How does a nanobody grip a surface crowded with negative charge? This site on the mini-circle protein from Actinomycetes mixes glutamates and aspartates with scattered arginines and hydrophobic side chains. Charged groups are comfortable in water, so a binder must compensate for whatever water it displaces.

Target sequence: MTAHDPRRFGPMTAPERETLDHWVDFYRQSLLLKIDGLGPDQLCRRSVPPSTMSPIGLVRHLTEVEAYWLREVLLDEEQPDLYCTVTSREGDFDDVDPATAGADVERYRAELVATRAAQASWTDLDGPVRGLRRGETVNLRWILSHLIEEYARHLGHLDLLREAIDGRTGY

Starting nanobody: QLQLVESGGGLVQAGGSLRLSCTASGSVKAMGWFRQGPGKEREFVAVIRWSSGSTYYVDSVKGRFTISRDNAKNTLYLQMNSLKSEDTAVYYCAASLSYTLYRDLYWGKGTRVTVSS

This is the structural model for those sequences.
């Protein structure tokens, strides 16, 4: 059976905010599609040496990215440490474990509930958001644009990782 | 540019106490202490999140060291009690403009603590 991708490039004529929201969600769906069917050992496989990246490491990393930009920066919310800590600064990639890979995927899904809500609560693309990035003012346009960049870059990494694991390819 | 100025280091006998201070020149979200002993890598000691006041310590100092802050003076403290020779190090103040000390750190120049027997 040929794989079917139900994602679409719409809305191609919408105003800017709706367009940015669509691309971020398109990539959120893409992350989950690109890990679908991988077992726990495969999710943790660092399949393109010398990189320490693995499919689940990217899920863990993008969970951190979602929480940072859409909760800490956008809303100035203090969050507990997720995967990266003062004693494991690259813990998102370094501390992957087949026993907890499923929980990591579920944590990403749970984070999206919170970050979609945070994203929807903020309407102004131009004015400064509530928090700061490295002490500097940012706006929602910049945050959404950067999330698109973060996802696009890392989904490219994931495509190569996935192909090296089981040969699966696709946009 | 965020500036961090430490003070309070010195020579102290084993079992003694010292209090380190670090004043930040601007707003911070988290501050903490790292230390580097002779021939060793810089290691984490303690962190305090500036707004909530929540703290975390490396195991080797729990019960002996207390991290605190004074929001009005924008100043971080480390109260070091029951000092041991292995606590001898240069102590560095660190700060972040995020709620953690694992990214985008600003550093002080350090203050030397020597614990003598």
């Amino acid at each position: 059976m040929t794989a079917h991708d139900p994602r679409r490039f719409g809305p191609m004529t919408a105003p800017e905010r709706e367009t940015l929201d669509h691309w971020v969600d398109f990539y959120r769906q893409s992350l989950l599609l690109k890990i679908d069917g991988l077992g726990p050992d495969q999710l943790c496989r660092r399949s393109v040496p010398p990189s320490t990246m693995s499919p689940i490491g990217l899920v863990r990393h993008l969970t951190e990215v979602e929480a940072y930009w859409l909760r800490e920066v956008l809303l100035d919310e203090e969050q507990p440490d997720l995967y990266c800590t003062v004693t494991s600064r690259e813990g998102d990639f370094d501390d992957v474990d087949p026993a907890t890979a499923g929980a990591d995927v579920e944590r990403y899904r749970a984070e999206l509930v919170a970050t979609r809500a945070a994203q929807a609560s903020w309407t102004d693309l131009d004015g400064p958001v509530r928090g700061l990035r490295r002490g500097e003012t940012v706006n929602l346009r910049w945050i959404l644009s950067h999330l698109i960049e973060e996802y696009a870059r890392h989904l490219g990494h994931l495509d190569l990782l996935r192909e090296a694991i089981d040969g699966r390819t696709g946009y | 540019q965020l500036q961090l100025v430490e003070s309070g280091g010195g020579l102290v006998q084993a079992g003694g106490s010292l209090r380190l201070s670090c004043t930040a020149s601007g707003s911070v979200k988290a501050m903490g202490w790292f230390r580097q002993g002779p021939g060793k890598e810089r290691e984490f000691v303690a962190v305090i999140r500036w707004s909530s006041g929540s703290t975390y310590y490396v195991d080797s100092v729990k019960g002996r060291f207390t991290i605190s802050r004074d929001n009005a003076k924008n100043t971080l403290y480390l109260q070091m009690n029951s000092l041991k020779s292995e606590d001898t190090a240069v102590y560095y103040c660190a700060a972040s403009l995020s709620y953690t000390l694992y990214r985008d750190l600003y550093w002080g120049k350090g203050t030397r603590v020597t614990v003598s027997s």

All structures and binding effects here are model predictions, and experiments might disagree. Residues are numbered sequentially along each chain, not by an antibody scheme. Each design mutates the reference, the best binder so far, and only improvements are carried forward.

## Design 1: L101W and Y102V

We change L to W at position 101 and Y to V at 102. The leucine grazes target V86, while the tyrosine hydrogen-bonds to target E64 and rests against C84, T85 and R89. Would this variant outcompete the starting reference?

Result: No, it is predicted to lose. It has no reliable modelled pose, so contacts cannot tell us why.

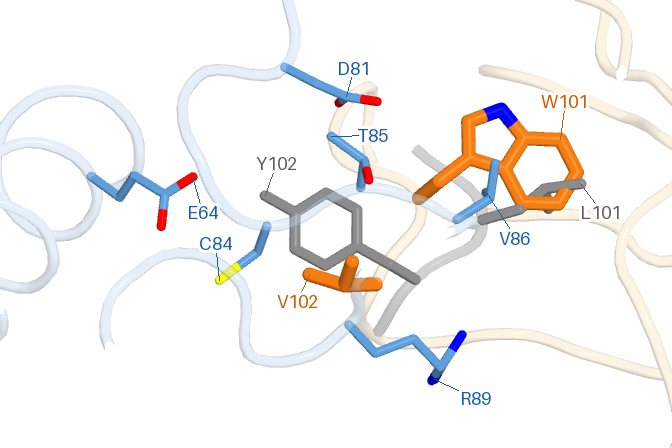
L101W and Y102V near target E64, V86 and R89, with old side chains gray, new ones orange and target residues blue. The close-ups each come from a single predicted structure, whose polar contacts are dashed; the text goes by what most predictions agree on, which may be fewer bonds.

## Design 2: Y99R and Y102E

Next come Y to R at position 99 and Y to E at 102. Binder Y99 lies against target E72, E77 and E78 and hydrogen-bonds to D76 and, through its backbone, E72. Binder Y102 bonds to target E64. Does this variant bind more tightly?

Result: No, predicted binding is far weaker. No dependable pose emerges, though trading two aromatic rings for charges may sacrifice packing.

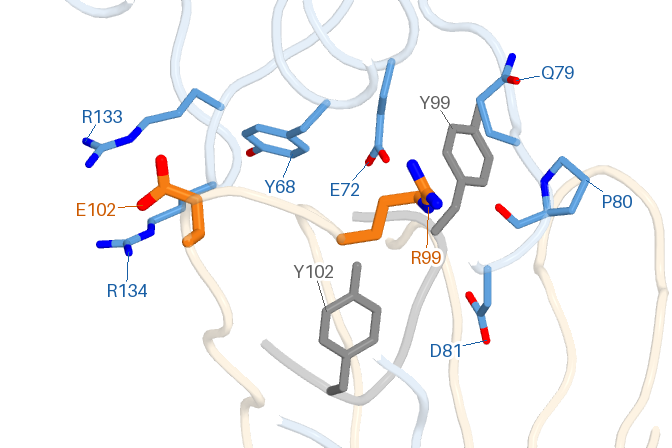
Y99R and Y102E, laid onto the reference pose, near target Y68, E72 and D81.

## Design 3: L105F

The mutation is L to F at position 105, where leucine only brushes target R89. With this swap, does the binder hold on any differently?

Result: Not really, the modelled hold is about the same. Phenylalanine also just brushes R89, so its ring probably finds little to grip.

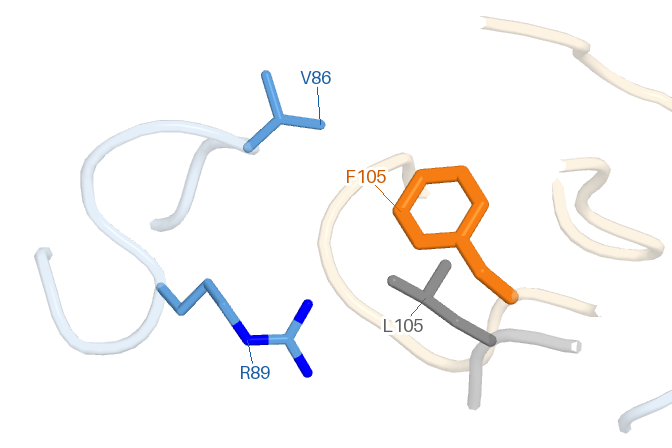
L105F beside target V86 and R89.

## Design 4: L97W and R103Q

This design pairs L to W at position 97 with R to Q at 103. The leucine sits against target R134 and G135, and the arginine skims target E64 and Y68. Should we anticipate poorer binding?

Result: Yes, weaker binding is expected. Tryptophan gains no partners, glutamine makes no lasting contact, and binder Y102 loses its hydrogen bond to target E64, which may contribute.

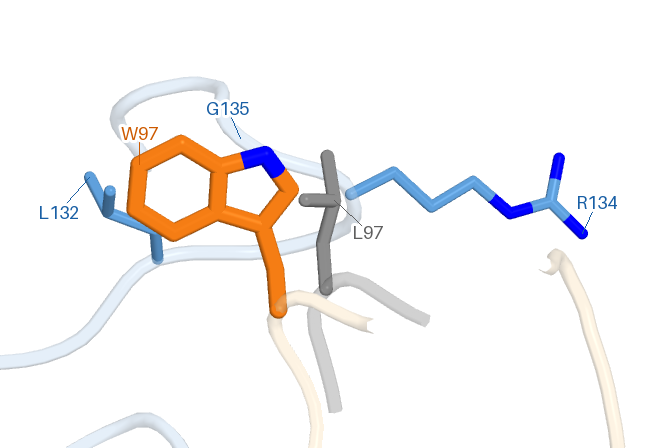
L97W beside target L132, R134 and G135.

## Design 5: D104E

We change D to E at position 104, which leans on target R134 and forms a salt bridge with it. Does this do anything to binding?

Result: Not really, it is predicted to be neutral. Glutamate keeps both interactions, suggesting that either length of acid will serve.

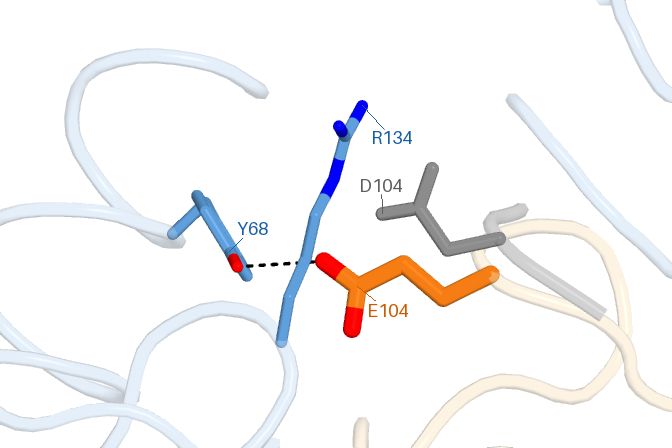
D104E beside target Y68 and R134.

## Design 6: Y99R and D104Y

Here Y to R at position 99 accompanies D to Y at 104. The old tyrosine meets target E72 and D76 through E78, and the aspartate pairs with target R134. Would this variant outcompete the reference?

Result: No, it is predicted to lose by a wide margin. Its pose is uncertain. Both designs with binder R99 fare badly, hinting that nearby acids are not enough to make arginine fit.

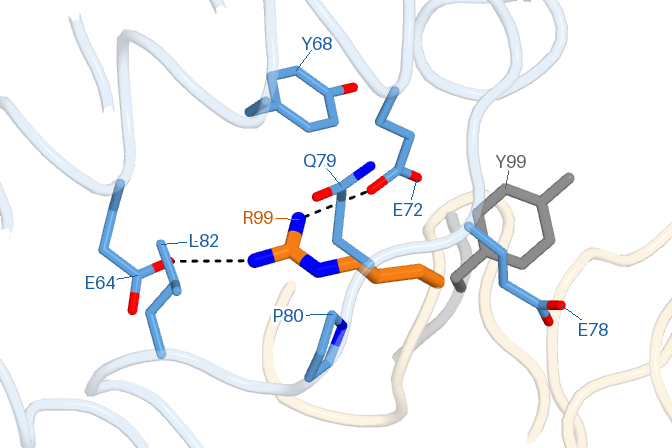
Y99R near target Y68, E72 and E78.

## Design 7: R49K and Y102V

We combine R to K at position 49 with Y to V at 102. The arginine forms salt bridges with target E78 and D81 and bonds to the Q79 backbone. The tyrosine touches target E64, C84, T85 and R89. Is binding tighter?

Result: Yes, predicted binding is tighter, and this becomes the reference. Lysine keeps only the packing against E78. Valine still meets C84, T85 and R89 and adds a backbone hydrogen bond to R89, while binder T100 bonds to target D81. A smaller residue may help the loop settle, but neither mutation is tested alone.

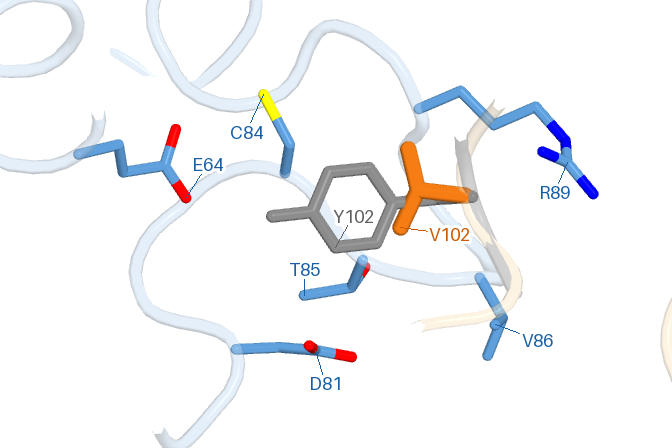
Y102V beside target C84, T85 and R89.

## Design 8: T100N and L101Q

The mutations are T to N at position 100 and L to Q at 101. The threonine hydrogen-bonds to target D81, and the leucine's backbone to target R89. Does swapping them change the binder's hold?

Result: Yes, the modelled hold loosens. Asparagine bonds to the target C84 backbone and glutamine lies against target V86. These contacts apparently fail to repay the lost bonds, including one from binder V102 to target R89.

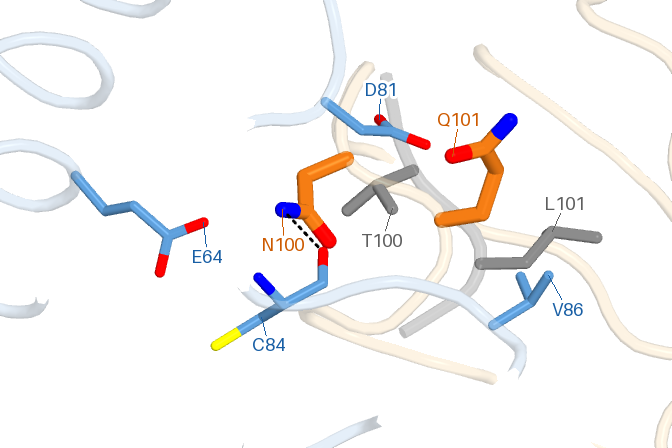
T100N and L101Q near target D81, C84 and V86.

## Design 9: T100V and L101R

We change T to V at position 100 and L to R at 101, again replacing the residues bonded to target D81 and R89. Would one anticipate weaker binding?

Result: No, better binding is expected, and both mutations join the reference. The pose shifts. Valine nestles among target A67, Y68, Q79 and L82, and arginine lies along target E64, V65 and Y68. Their backbones bond to E72 and E64, respectively. Burying nonpolar surface while satisfying backbone groups plausibly explains the gain, helped by a new salt bridge from binder K49 to target D81.

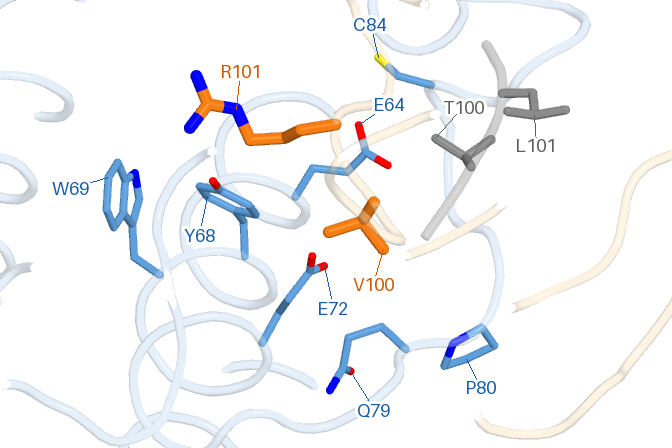
T100V and L101R near target E64, Y68 and E72, with the old binder laid onto the new pose.

## Design 10: V100T and V102Y

Now we try V to T at position 100 and V to Y at 102. The first valine occupies the patch around target Y68 and L82. The second touches target T85 and V86 and pairs backbones with C84. Would this variant beat the reference?

Result: No, it is predicted to lose. Threonine retains only target Q79. Tyrosine adds a bond to target D81, but binder R101 loses its backbone bond to target E64. A hydroxyl may suit the nonpolar patch poorly, and the ring may displace the loop.

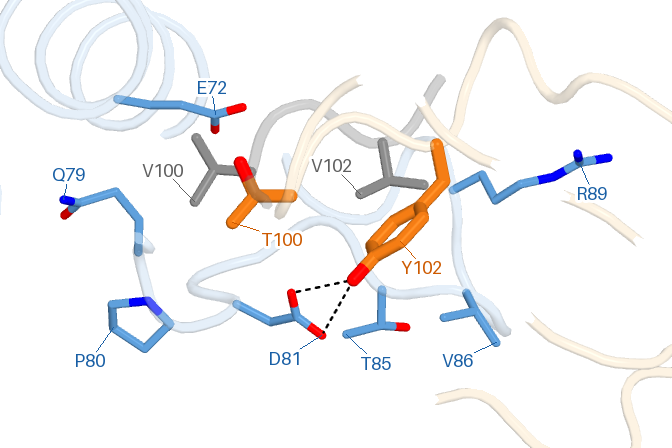
V100T and V102Y near target Q79, D81 and V86.

## Design 11: R101W and V102I

This design has R to W at position 101 and V to I at 102. The arginine lines target E64, V65 and Y68, and the valine meets target C84 through V86. Does it bind more tightly?

Result: No, computed binding is much weaker. Tryptophan touches target H61, E64 and V65 without the backbone bond, and isoleucine keeps only V86. The added bulk probably unseats the loop.

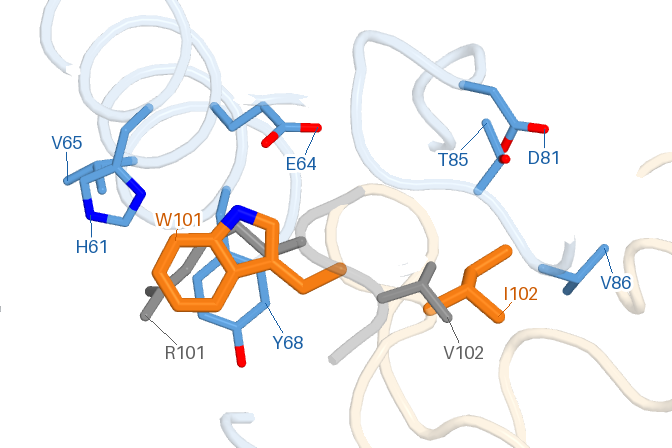
R101W and V102I near target H61, E64, V65 and V86.

## Design 12: V28T and V102Y

We change V to T at position 28, which has no stable target contact, and V to Y at 102, which adjoins target C84 through V86. Does the binder hold on differently?

Result: Yes, its predicted hold is far weaker. Tyrosine again bonds to target D81, while the backbone bonds to target C84 and E64 disappear and binder V100 leaves target A67 and L82. This points toward crowding at 102, although V28T may contribute.

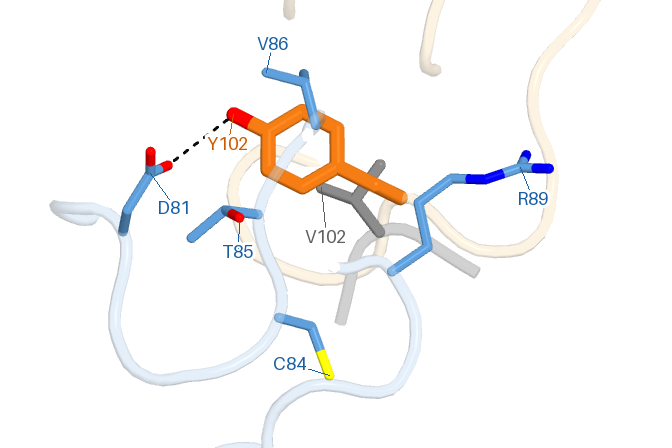
V102Y beside target D81, C84 and R89.

## Design 13: S54R and Y99L

Here S to R at position 54 comes with Y to L at 99. The serine has no regular partner, while the tyrosine covers target E72 and E77 through Q79. Should we anticipate poorer binding?

Result: No, comparable binding is expected. Arginine grazes target E78, and leucine keeps the E72 and E78 packing and the backbone bond to E72. The ring seems dispensable, though a new salt bridge from binder R101 to target E150 could mask a cost.

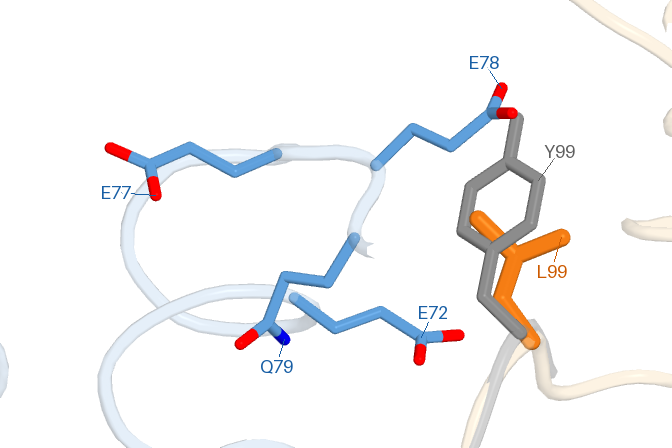
Y99L beside target E72, E77, E78 and Q79.

## Design 14: S54R and L97W

S to R at position 54 now accompanies L to W at 97. Of the old residues, only leucine steadily touches the target, at R134. Do these mutations affect binding?

Result: Yes, they greatly weaken it in the model. Arginine gains a salt bridge with target E78 and tryptophan stays on R134, but binder Y99 and V100 lose some packing. Since design 13 tolerates S54R and design 4 also suffers with L97W, tryptophan is the likelier cause.

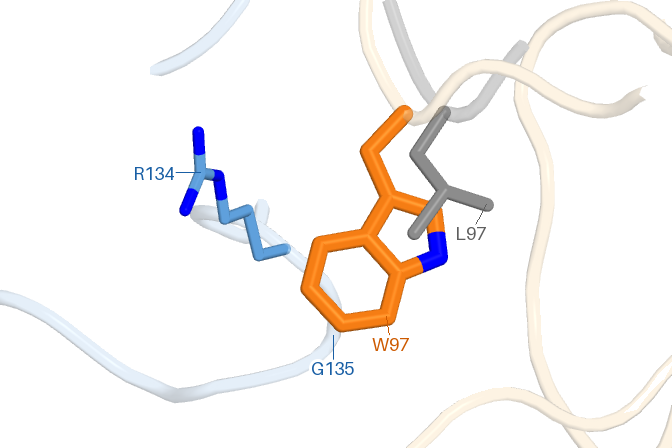
L97W beside target R134 and G135.

## Design 15: A30Q

We change A to Q at position 30, where alanine makes no persistent target contact. Would this variant outcompete the reference?

Result: Yes, it is predicted to win by a wide margin and becomes the reference. Glutamine merely brushes target V86. Binder K49 gains a bond to the target Q79 backbone, and binder V102 reaches target R89. The effect may be indirect, as these contacts hardly explain its size.

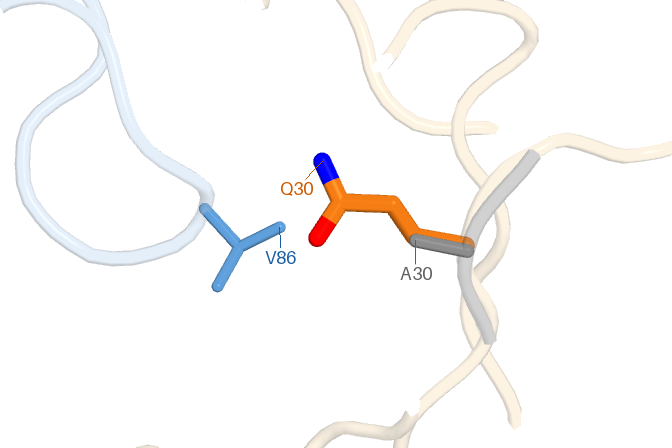
A30Q beside target V86.

## What the target asks of a binder

Design 15 is the best overall. It carries A30Q, R49K, T100V, L101R and Y102V, and is predicted to bind far better than the start, with a confidently modelled interface.

Final sequence: QLQLVESGGGLVQAGGSLRLSCTASGSVKQMGWFRQGPGKEREFVAVIKWSSGSTYYVDSVKGRFTISRDNAKNTLYLQMNSLKSEDTAVYYCAASLSYVRVRDLYWGKGTRVTVSS

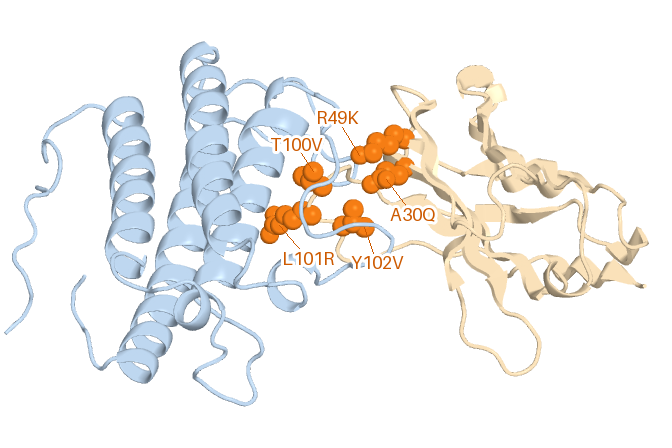
The final complex, with the target pale blue, the binder pale orange and side chains changed from the start as orange spheres.

The predictions favor a binder whose loop at positions 99 to 102 hydrogen-bonds through its backbone to target E72, E64 and C84. That loop does best with tyrosine or leucine at 99, a small nonpolar valine at 100, arginine at 101 reaching target E150, and a compact valine at 102. Around it, binder K29 and K49 pair with target D76 and D81, binder F44 covers target V86 and T87, and binder R103 pairs with target D92. Glutamine at 30 is the only gain traced to a single mutation.

The predictions disfavor designs with tryptophan at 97 or 101, arginine at 99, polar residues at 100 or added bulk at 102, though all of these are tested in pairs. An extra side-chain hydrogen bond or salt bridge appears to be a poor trade when it costs the central loop its fit.